The target is an acyl-acyl carrier protein thioesterase from Clostridium, possibly one domain of it: MSGIITEKQYEIHYYEAHLKQQATITNIIDFFTDVSTFQSEELGVGINYMMENNMAWILYKWDINVERYPRYREKILAVTEPYSIKKFYAYRKFYILDENRNIIASAKSTWLLIDTKKRRPLRISKEMVKAFGLENKEETLEIENVHKLPEENTEINFKVRYSDIDTNGHVNNEKYVAWMIESIPRDIILNYTLKNTKITYKKETMYGESIKVITGKIKEDEDKVKFVHNILRENGELLTEGETLWEKNK

The starting binder is a 65-residue minibinder: MSLFNFGIDEPSDIEMLVILARVLDGGNDEAYKYFIENLDEFKDKLIALTDEEIESIKERVRKLR

Co-folded model of the target and the binder:
């Protein structure tokens, strides 16, 4: 039912092992981004192909579930699975597998193809559909919308740094998640595990700009807490919406 | 001001189709910006519209210039 599946092996490096000697959600996103880029290159529809044809992918939504975060020096497989294409939209699944091929993380993603020269949505060609092995696969892959920001919330501020910028001059998509994580109360960061992350990307931001992260708690029970995040430009424009579900450590 | 602001926070269904038609026709920076910033609102419409419907809407929008 899926298109061409690609796997790539990674070992968790020292610089990916944070306070708990574990990878973080941003490392998970980086593995997903890398394996999907790797696949597109191998299929002949990679970076140069896109540039030569005045095309770009806009990452629109993530829904990421993590059973556990891999540890320093653990070997994992990142898996990318083109799921379907419908007109202008591509849907893609991802997995992280441990050494025994158990799923320790999974994700759904939604992408929009644009014509960068004419600045409009571009219908995904039969050539690209065939390259990914998605002929006659048009089922959509639903990702729930992020809940509305609650009235009781907190605010933190960041300035976009040079190190936040990707090769295209845009803020790396995983940086928005990193900013959301910084807004989480310290006791949650230390005593809970991030189990689910939903993100909707609306606008890009540039080096040197200031942004705000507004975060509010929308649900809490004995073992779990859920936050909603809005990332705003200094002038109040909404850049990104996020929703994070945290589960208490044992 | 928004091109489609009639004292309401959100454009009507017809106004949304006009925005979409202008985006699909190309060269309208205001419509493109609104589209990119509101992808949720356009997703179902982009999927549902046939090529014939899109061309019809584009033609009607061009005549309103």
């Amino acid at each position: 039912m899926s298109g061409i599946i690609t796997e790539k092996q990674y070992e968790i490096h020292y610089y990916e092992a944070h306070l708990k000697q574990q990878a973080t959600i941003t490392n998970i996103i980086d593995f997903f981004t890398d394996v999907s880029t790797f696949q597109s290159e191998e299929l002949g529809v990679g970076i140069n192909y896109m540039m030569e044809n005045n095309m770009a992918w806009i990452l629109y939504k993530w829904d990421i579930n993590v059973e556990r975060y891999p540890r320093y020096r653990e070997k994992i497989l990142a898996v990318t699975e083109p799921y379907s294409i419908k007109k202008f939209y591509a849907y893609r699944k991802f997995y992280i597998l441990d050494e025994n091929r158990n799923i320790i993380a999974s994700a759904k993603s939604t992408w929009l193809l644009i014509d960068t020269k004419k600045r409009r949505p571009l219908r995904i060609s039969k050539e690209m559909v065939k390259a990914f092995g998605l002929e006659n696969k048009e089922e959509t892959l639903e990702i729930e919308n992020v809940h509305k920001l609650p009235e009781e919330n907190t605010e933190i501020n960041f300035k976009v740094r040079y190190s936040d910028i990707d090769t295209n001059g845009h803020v790396n998509n995983e940086k928005y998640v990193a900013w959301m994580i910084e807004s989480i109360p310290r006791d949650i960061i230390l005593n809970y595990t991030l189990k689910n992350t939903k993100i909707t990307y609306k606008k890009e931001t540039m080096y040197g700009e200031s942004i705000k992260v507004i975060t509010g708690k929308i649900k809490e029970d004995e073992d779990k807490v859920k936050f909603v995040h809005n990332i705003l430009r200094e002038n109040g424009e909404l850049l990104t919406e996020g929703e994070t579900l945290w589960e208490k450590n044992k | 001001m928004s091109l489609f602001n009639f004292g309401i926070d959100e454009p009507s269904d017809i106004e949304m189709l006009v925005i979409l038609a202008r985006v699909l026709d190309g060269g309208n920076d205001e419509a493109y910006k609104y589209f990119i910033e509101n992808l949720d609102e356009f997703k179902d419409k982009l999927i549902a519209l046939t090529d014939e419907e899109i061309e019809s809407i584009k033609e009607r929008v061009r005549k309103l210039r």

The site is a patch of target strands and loops, with aromatic residues (Y60, F88, Y89, Y91) among many basic ones (K61, K87, R119, R120, K202). All structures and binding outcomes here are computed, and none has been measured. Each trial is compared with the template, the best design so far.

What does I to W at position 36 do? This isoleucine in the binder's third helix has no known partners, because the starting design cannot be placed reliably on the target. The predicted effect is negative. The variant is also unplaced, leaving no contacts to explain the drop.

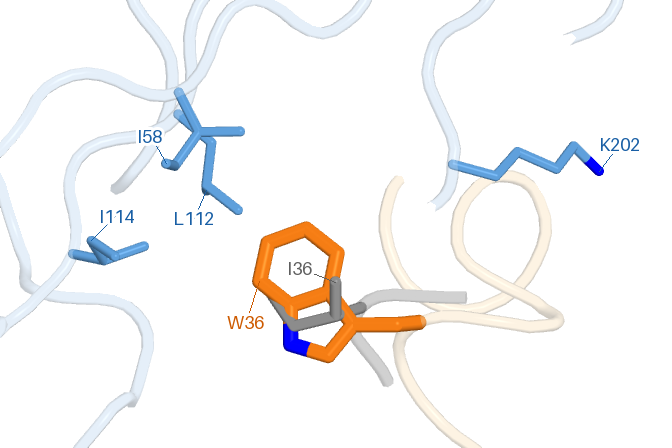
I to W at position 36 near target I58, L112, I114 and K202, with the old side chain gray, the new one orange and target residues blue. Only one of the repeated predictions is pictured each time, with dashes for its possible hydrogen bonds; the text follows the consensus of the predictions, so the two can differ.

What about L to Q at position 39? This leucine, a turn further along, likewise has no defined contacts. Here the predicted effect is positive, and the variant becomes the template. The binder now has a credible pose, with Q39 resting against target Y60 and Y89 and hydrogen bonding to Y89. The amide probably helps by supplying a polar partner that leucine cannot.

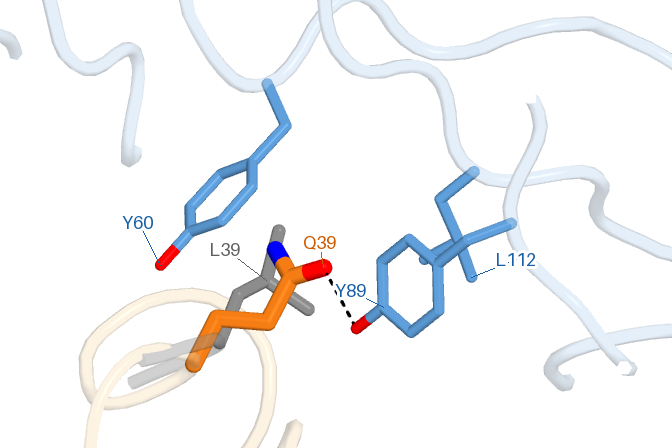
L to Q at position 39, with target Y60, Y89 and L112.

How does L to W at position 46 fare? The leucine, also in helix 3, lies against target F88. The predicted effect is negative, and the pose becomes uncertain. The indole may be too bulky for the space beside F88.

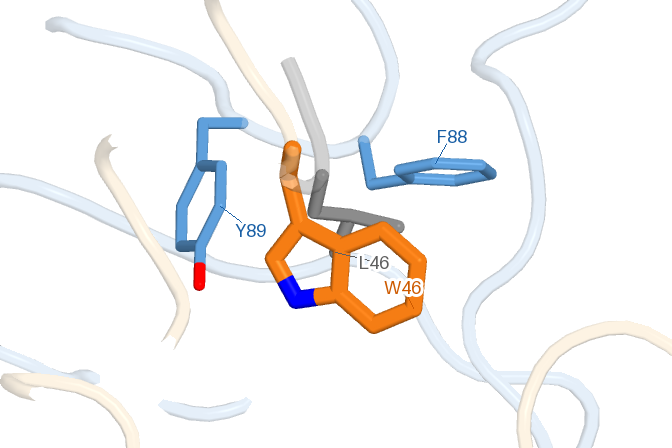
L to W at position 46, with target F88 and Y89.

What happens with L to E at position 24, I to E at position 36 and E to F at position 37? Binder L24, in helix 2, touches target F88 and makes a backbone hydrogen bond to R120. Binder I36 grazes target L112 and K202, while binder E37 forms a salt bridge with target K203 near the like-charged E237. The predicted effect is strongly negative, with no dependable pose left. Putting charges at two hydrophobic positions could be costly, but no single replacement can be blamed.

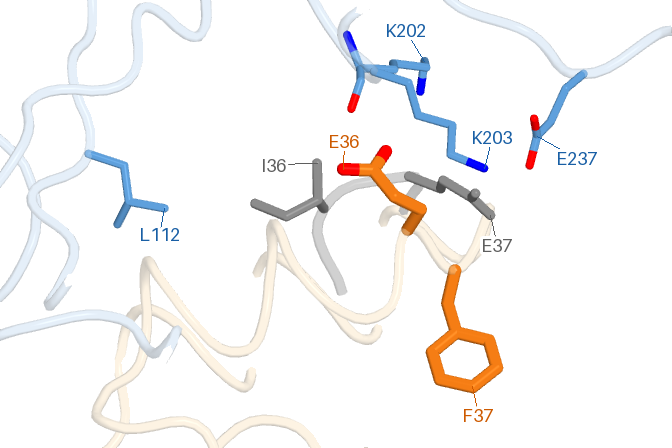
E to F at position 37 and I to E at position 36, with target L112, K202, K203 and E237.

And Q to K at position 39? The glutamine meets target Y60 and hydrogen bonds to Y89. The predicted effect comes out negative. The pose shifts, the lysine finds no lasting partner, and binder K43 loses its hydrogen bond to target Y91. A neutral amide seems to suit these tyrosines better than a charge.

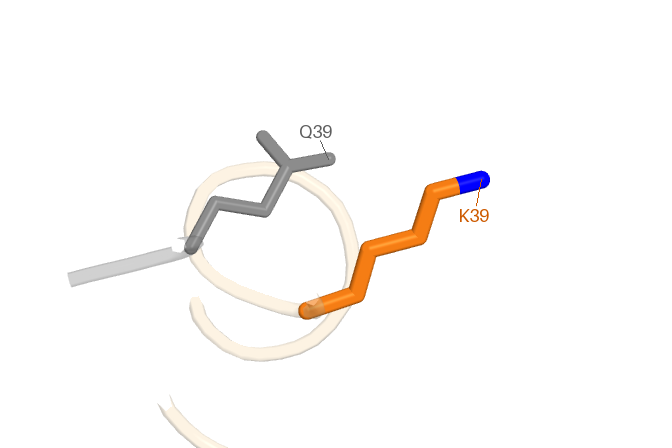
Close-up of Q to K at position 39 in the binder.

What follows from D to S at position 25, L to W at position 46 and K to H at position 58? Binder D25 brushes target R120, binder L46 contacts target F88, and binder K58, in helix 4, sits near R120's positive charge. Together they have a large negative predicted effect, and the binder cannot be placed with confidence. The tryptophan did similar damage to the pose alone, so it is the likeliest cause.

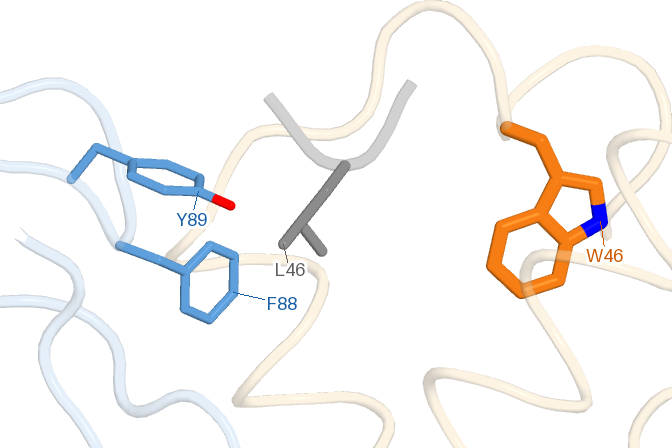
L to W at position 46, beside target F88 and Y89.

What comes of I to L at position 36? The isoleucine makes only glancing contact with target L112 and K202. The predicted effect is neutral, and the template stays. Leucine reaches target I58 instead, apparently trading one modest contact for another.

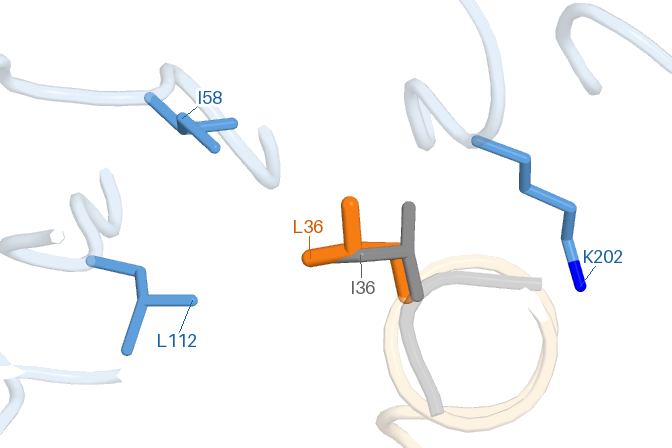
I to L at position 36, with target I58, L112 and K202.

What does K to L at position 43 bring? This helix 3 lysine lies along target Y89 and Y91 and hydrogen bonds to Y91. The predicted effect is negative. Leucine keeps only Y89, and binder I47 loses contact with that ring, although binder I54 gains target F88. Position 43 likely needs the reach and polar tip to engage Y91.

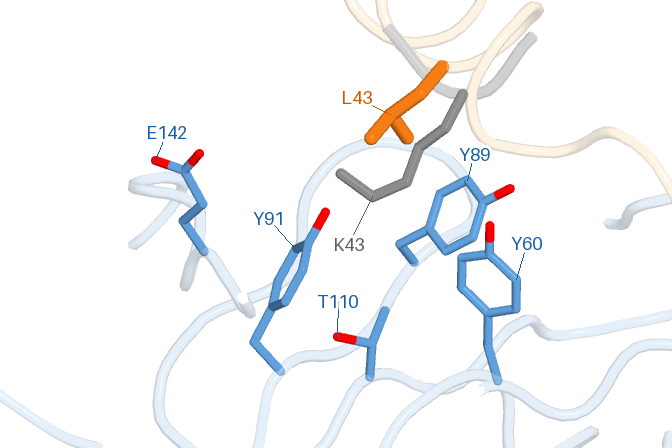
K to L at position 43, with target Y60, Y89 and Y91.

How about L to I at position 46? The leucine's partner is target F88. This replacement has a negative predicted effect. Isoleucine still touches F88 and adds target K87, so the contacts do not explain the result. Its branch near the backbone may suit the helix less well.

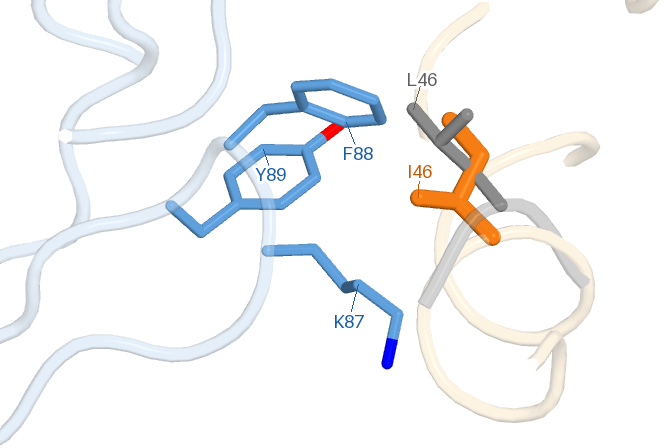
L to I at position 46, with target K87, F88 and Y89.

What happens with Y to D at position 32, D to E at position 40 and K to S at position 43? Binder Y32 leans on target R119 and R120. Binder D40 hydrogen bonds to target Y60 through both backbone and side chain and pairs with K61, while binder K43 engages target Y89 and Y91. For the set, the predicted effect is negative.

Binder D32 moves to target R120 and P121, and binder E40 loses the side-chain bond to Y60 and trades K61 for K202. The serine hardly reaches the tyrosines. The binder's bonds from L24, G27 and D29 to the target's K118–R120 stretch also vanish, so the cost may be spread widely.

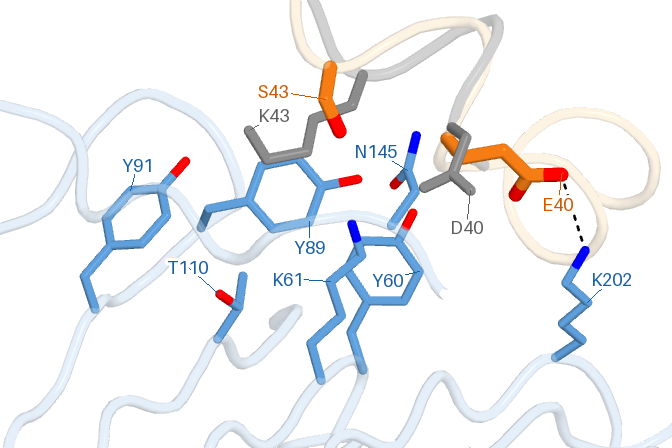
D to E at position 40 and K to S at position 43, with target Y60, K61, Y89, Y91 and K202.

What about E to S at position 37? The glutamate pairs with target K203 but also lies close to target E237. The predicted effect is positive, giving a new template. Serine still touches K203, with neither the salt bridge nor the repulsion. Relief from the neighboring acid plausibly outweighs the lost ion pair.

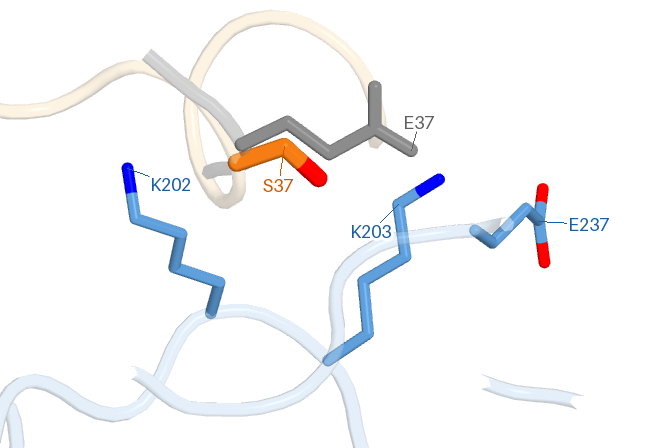
E to S at position 37, with target K202, K203 and E237.

How does D to P at position 40 turn out? The aspartate hydrogen bonds to target Y60 and forms a salt bridge with K61, with target E241 nearby. The predicted effect is sharply negative, and no reliable pose remains. Proline removes the carboxylate and the backbone NH and tends to kink helices, any of which could undo this anchor.

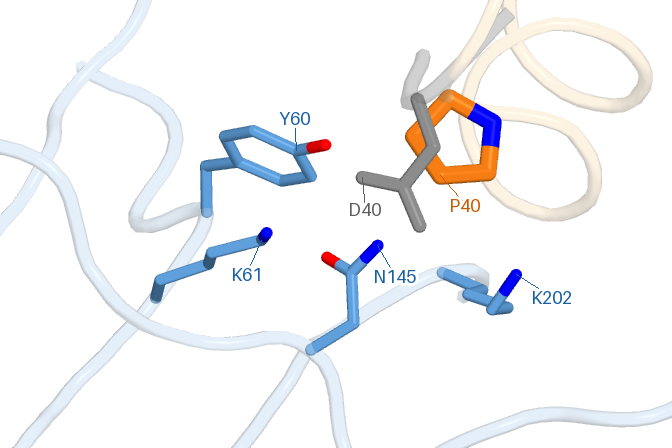
D to P at position 40, with target Y60, K61, N145 and K202.

What do K to N at position 33 and I to L at position 47 do? Binder K33 only skims target R119. Binder I47 touches target K86 and Y89, and its backbone hydrogen bonds to K87. The pair has a positive predicted effect, and both enter the template. The asparagine hydrogen bonds to R119, while the leucine keeps the old contacts and settles against K87 too. Removing a positive charge beside an arginine makes chemical sense, but either replacement could carry the gain.

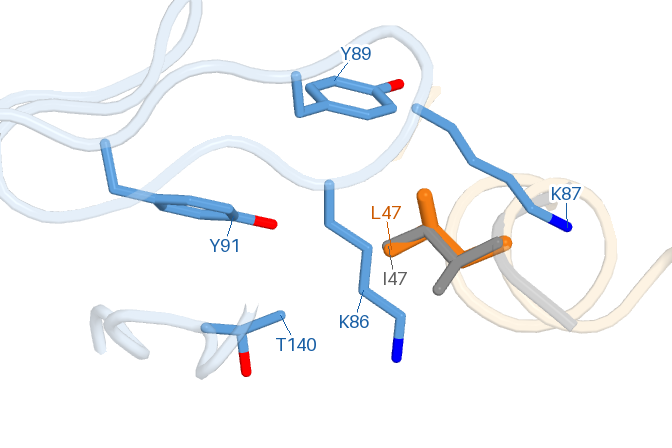
I to L at position 47, with target K86, K87 and Y89.

What does Q to K at position 39 do in this template? The glutamine still touches target Y60 and hydrogen bonds to Y89. The predicted effect is strongly negative. Lysine stays against Y60 but bonds to the backbone of target Y201 instead, and binder K43 loses contact with Y60. Both lysine trials suggest that the glutamine's bond to Y89 matters.

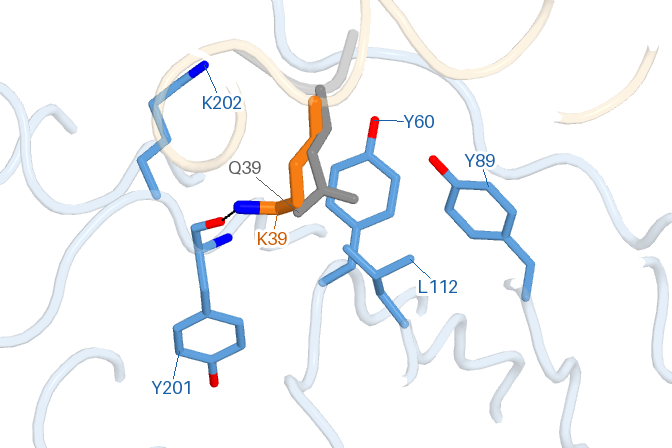
Q to K at position 39, with target Y60, Y89 and Y201.

What about G to A at position 27 with F to L at position 35? Binder G27, in a loop, makes a backbone-to-backbone hydrogen bond with target K118, and binder F35 rests on target P121. A large negative effect is predicted. The alanine has no stable contact, and the leucine scarcely meets P121. The loop may need glycine's flexibility, and the proline may favor a flat ring, but the two effects cannot be separated.

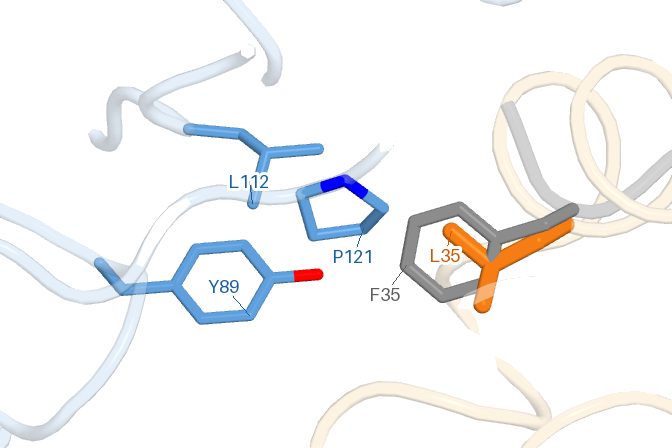
F to L at position 35, with target Y89, L112 and P121.

And L to V at position 49? This loop residue hydrogen bonds to target K87 through its backbone. The predicted effect is negative. Valine keeps that bond, but binder L47 no longer rests against K87, while binder F35 gains target L112. The shorter side chain may support the end of helix 3 less well, though the contacts give only a weak explanation.

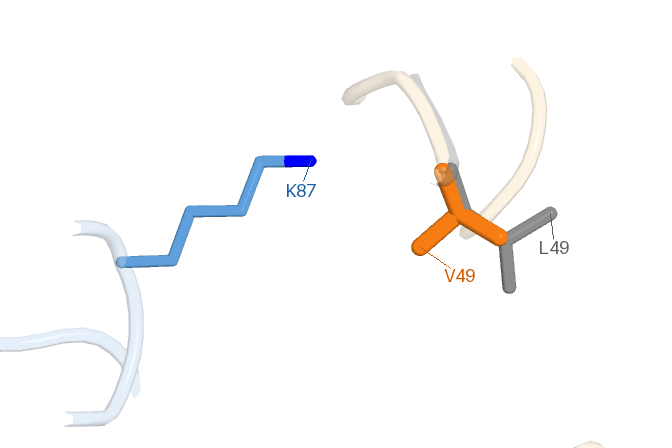
L to V at position 49, with target K87.

What comes of N to Q at position 33, D to Y at position 40 and L to Y at position 47? Binder N33 bonds to target R119, binder D40 to target Y60, K61 and K202, and binder L47 sits against target K86, K87 and Y89. The predicted effect is heavily negative.

The glutamine loses R119. Binder Y40 keeps the backbone bond to Y60 but gives up the side-chain bond and salt bridges. Binder Y47 gains a hydrogen bond to target Y91, while binder K43 loses its packing against Y60 and Y91. The missing carboxylate is a plausible cause, though it is not isolated.

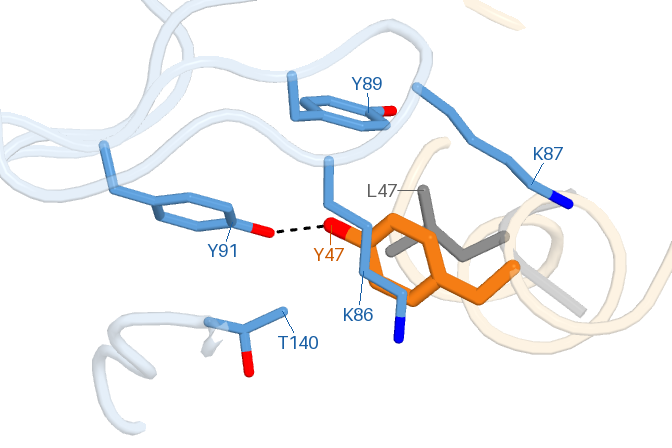
L to Y at position 47, with target K86, K87, Y89, Y91 and T140.

What happens with Y to F at position 32, K to Y at position 43 and D to W at position 51? Binder Y32 touches target I114, R119 and R120. Binder K43 spans target Y60, Y89 and Y91, hydrogen bonding to the last. Binder D51, in helix 4, pairs with target R123. The predicted effect is positive, and all three replacements are kept.

Binder F32 and Y43 preserve their predecessors' contacts, including the bond to Y91. The tryptophan exchanges the salt bridge for packing against target K87, F88 and R123. Broader aromatic contact probably helps, but the credit belongs to the set.

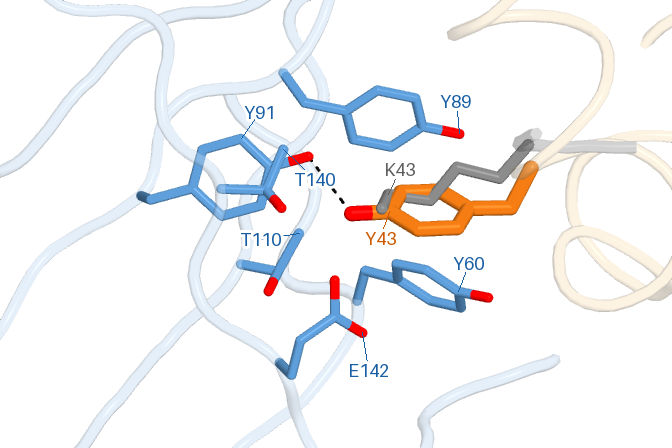
K to Y at position 43, with target Y60, Y89 and Y91.

This variant is the best overall, with a confident modelled interface and far better predicted binding than the start. It carries F32, N33, S37, Q39, Y43, L47 and W51: MSLFNFGIDEPSDIEMLVILARVLDGGNDEAFNYFISNQDEFYDKLLALTWEEIESIKERVRKLR

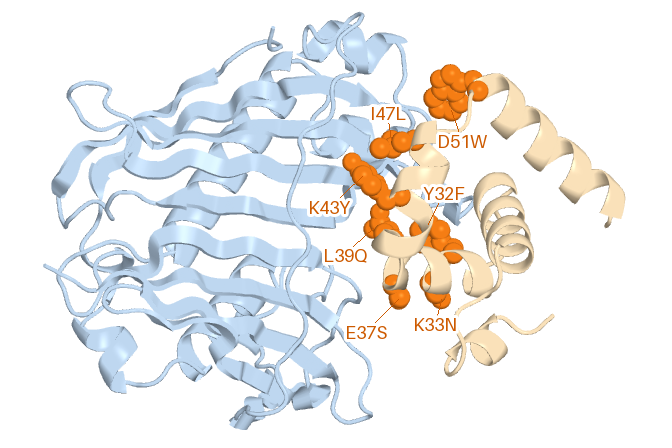
The final complex, with the target pale blue, the binder pale orange and side chains that differ from the start as orange spheres.

The predictions favor a binder whose third helix meets the target's tyrosines with hydrogen-bonding side chains: glutamine at 39 for Y89, aspartate at 40 for Y60 and the nearby lysines, and a long, polar-tipped residue at 43 for Y91. They favor leucine at binder positions 46 and 49, beside target F88 and K87, and serine over glutamate at 37, near target E237.

With support only from combined replacements, they also favor binder G27, aromatic rings at 32 and 35 and asparagine at 33 along the target's K118–P121 stretch, plus L47 and W51 around target K87. They argue against lysine or leucine at binder position 39, proline at 40, leucine at 43, tryptophan or isoleucine at 46, and valine at 49.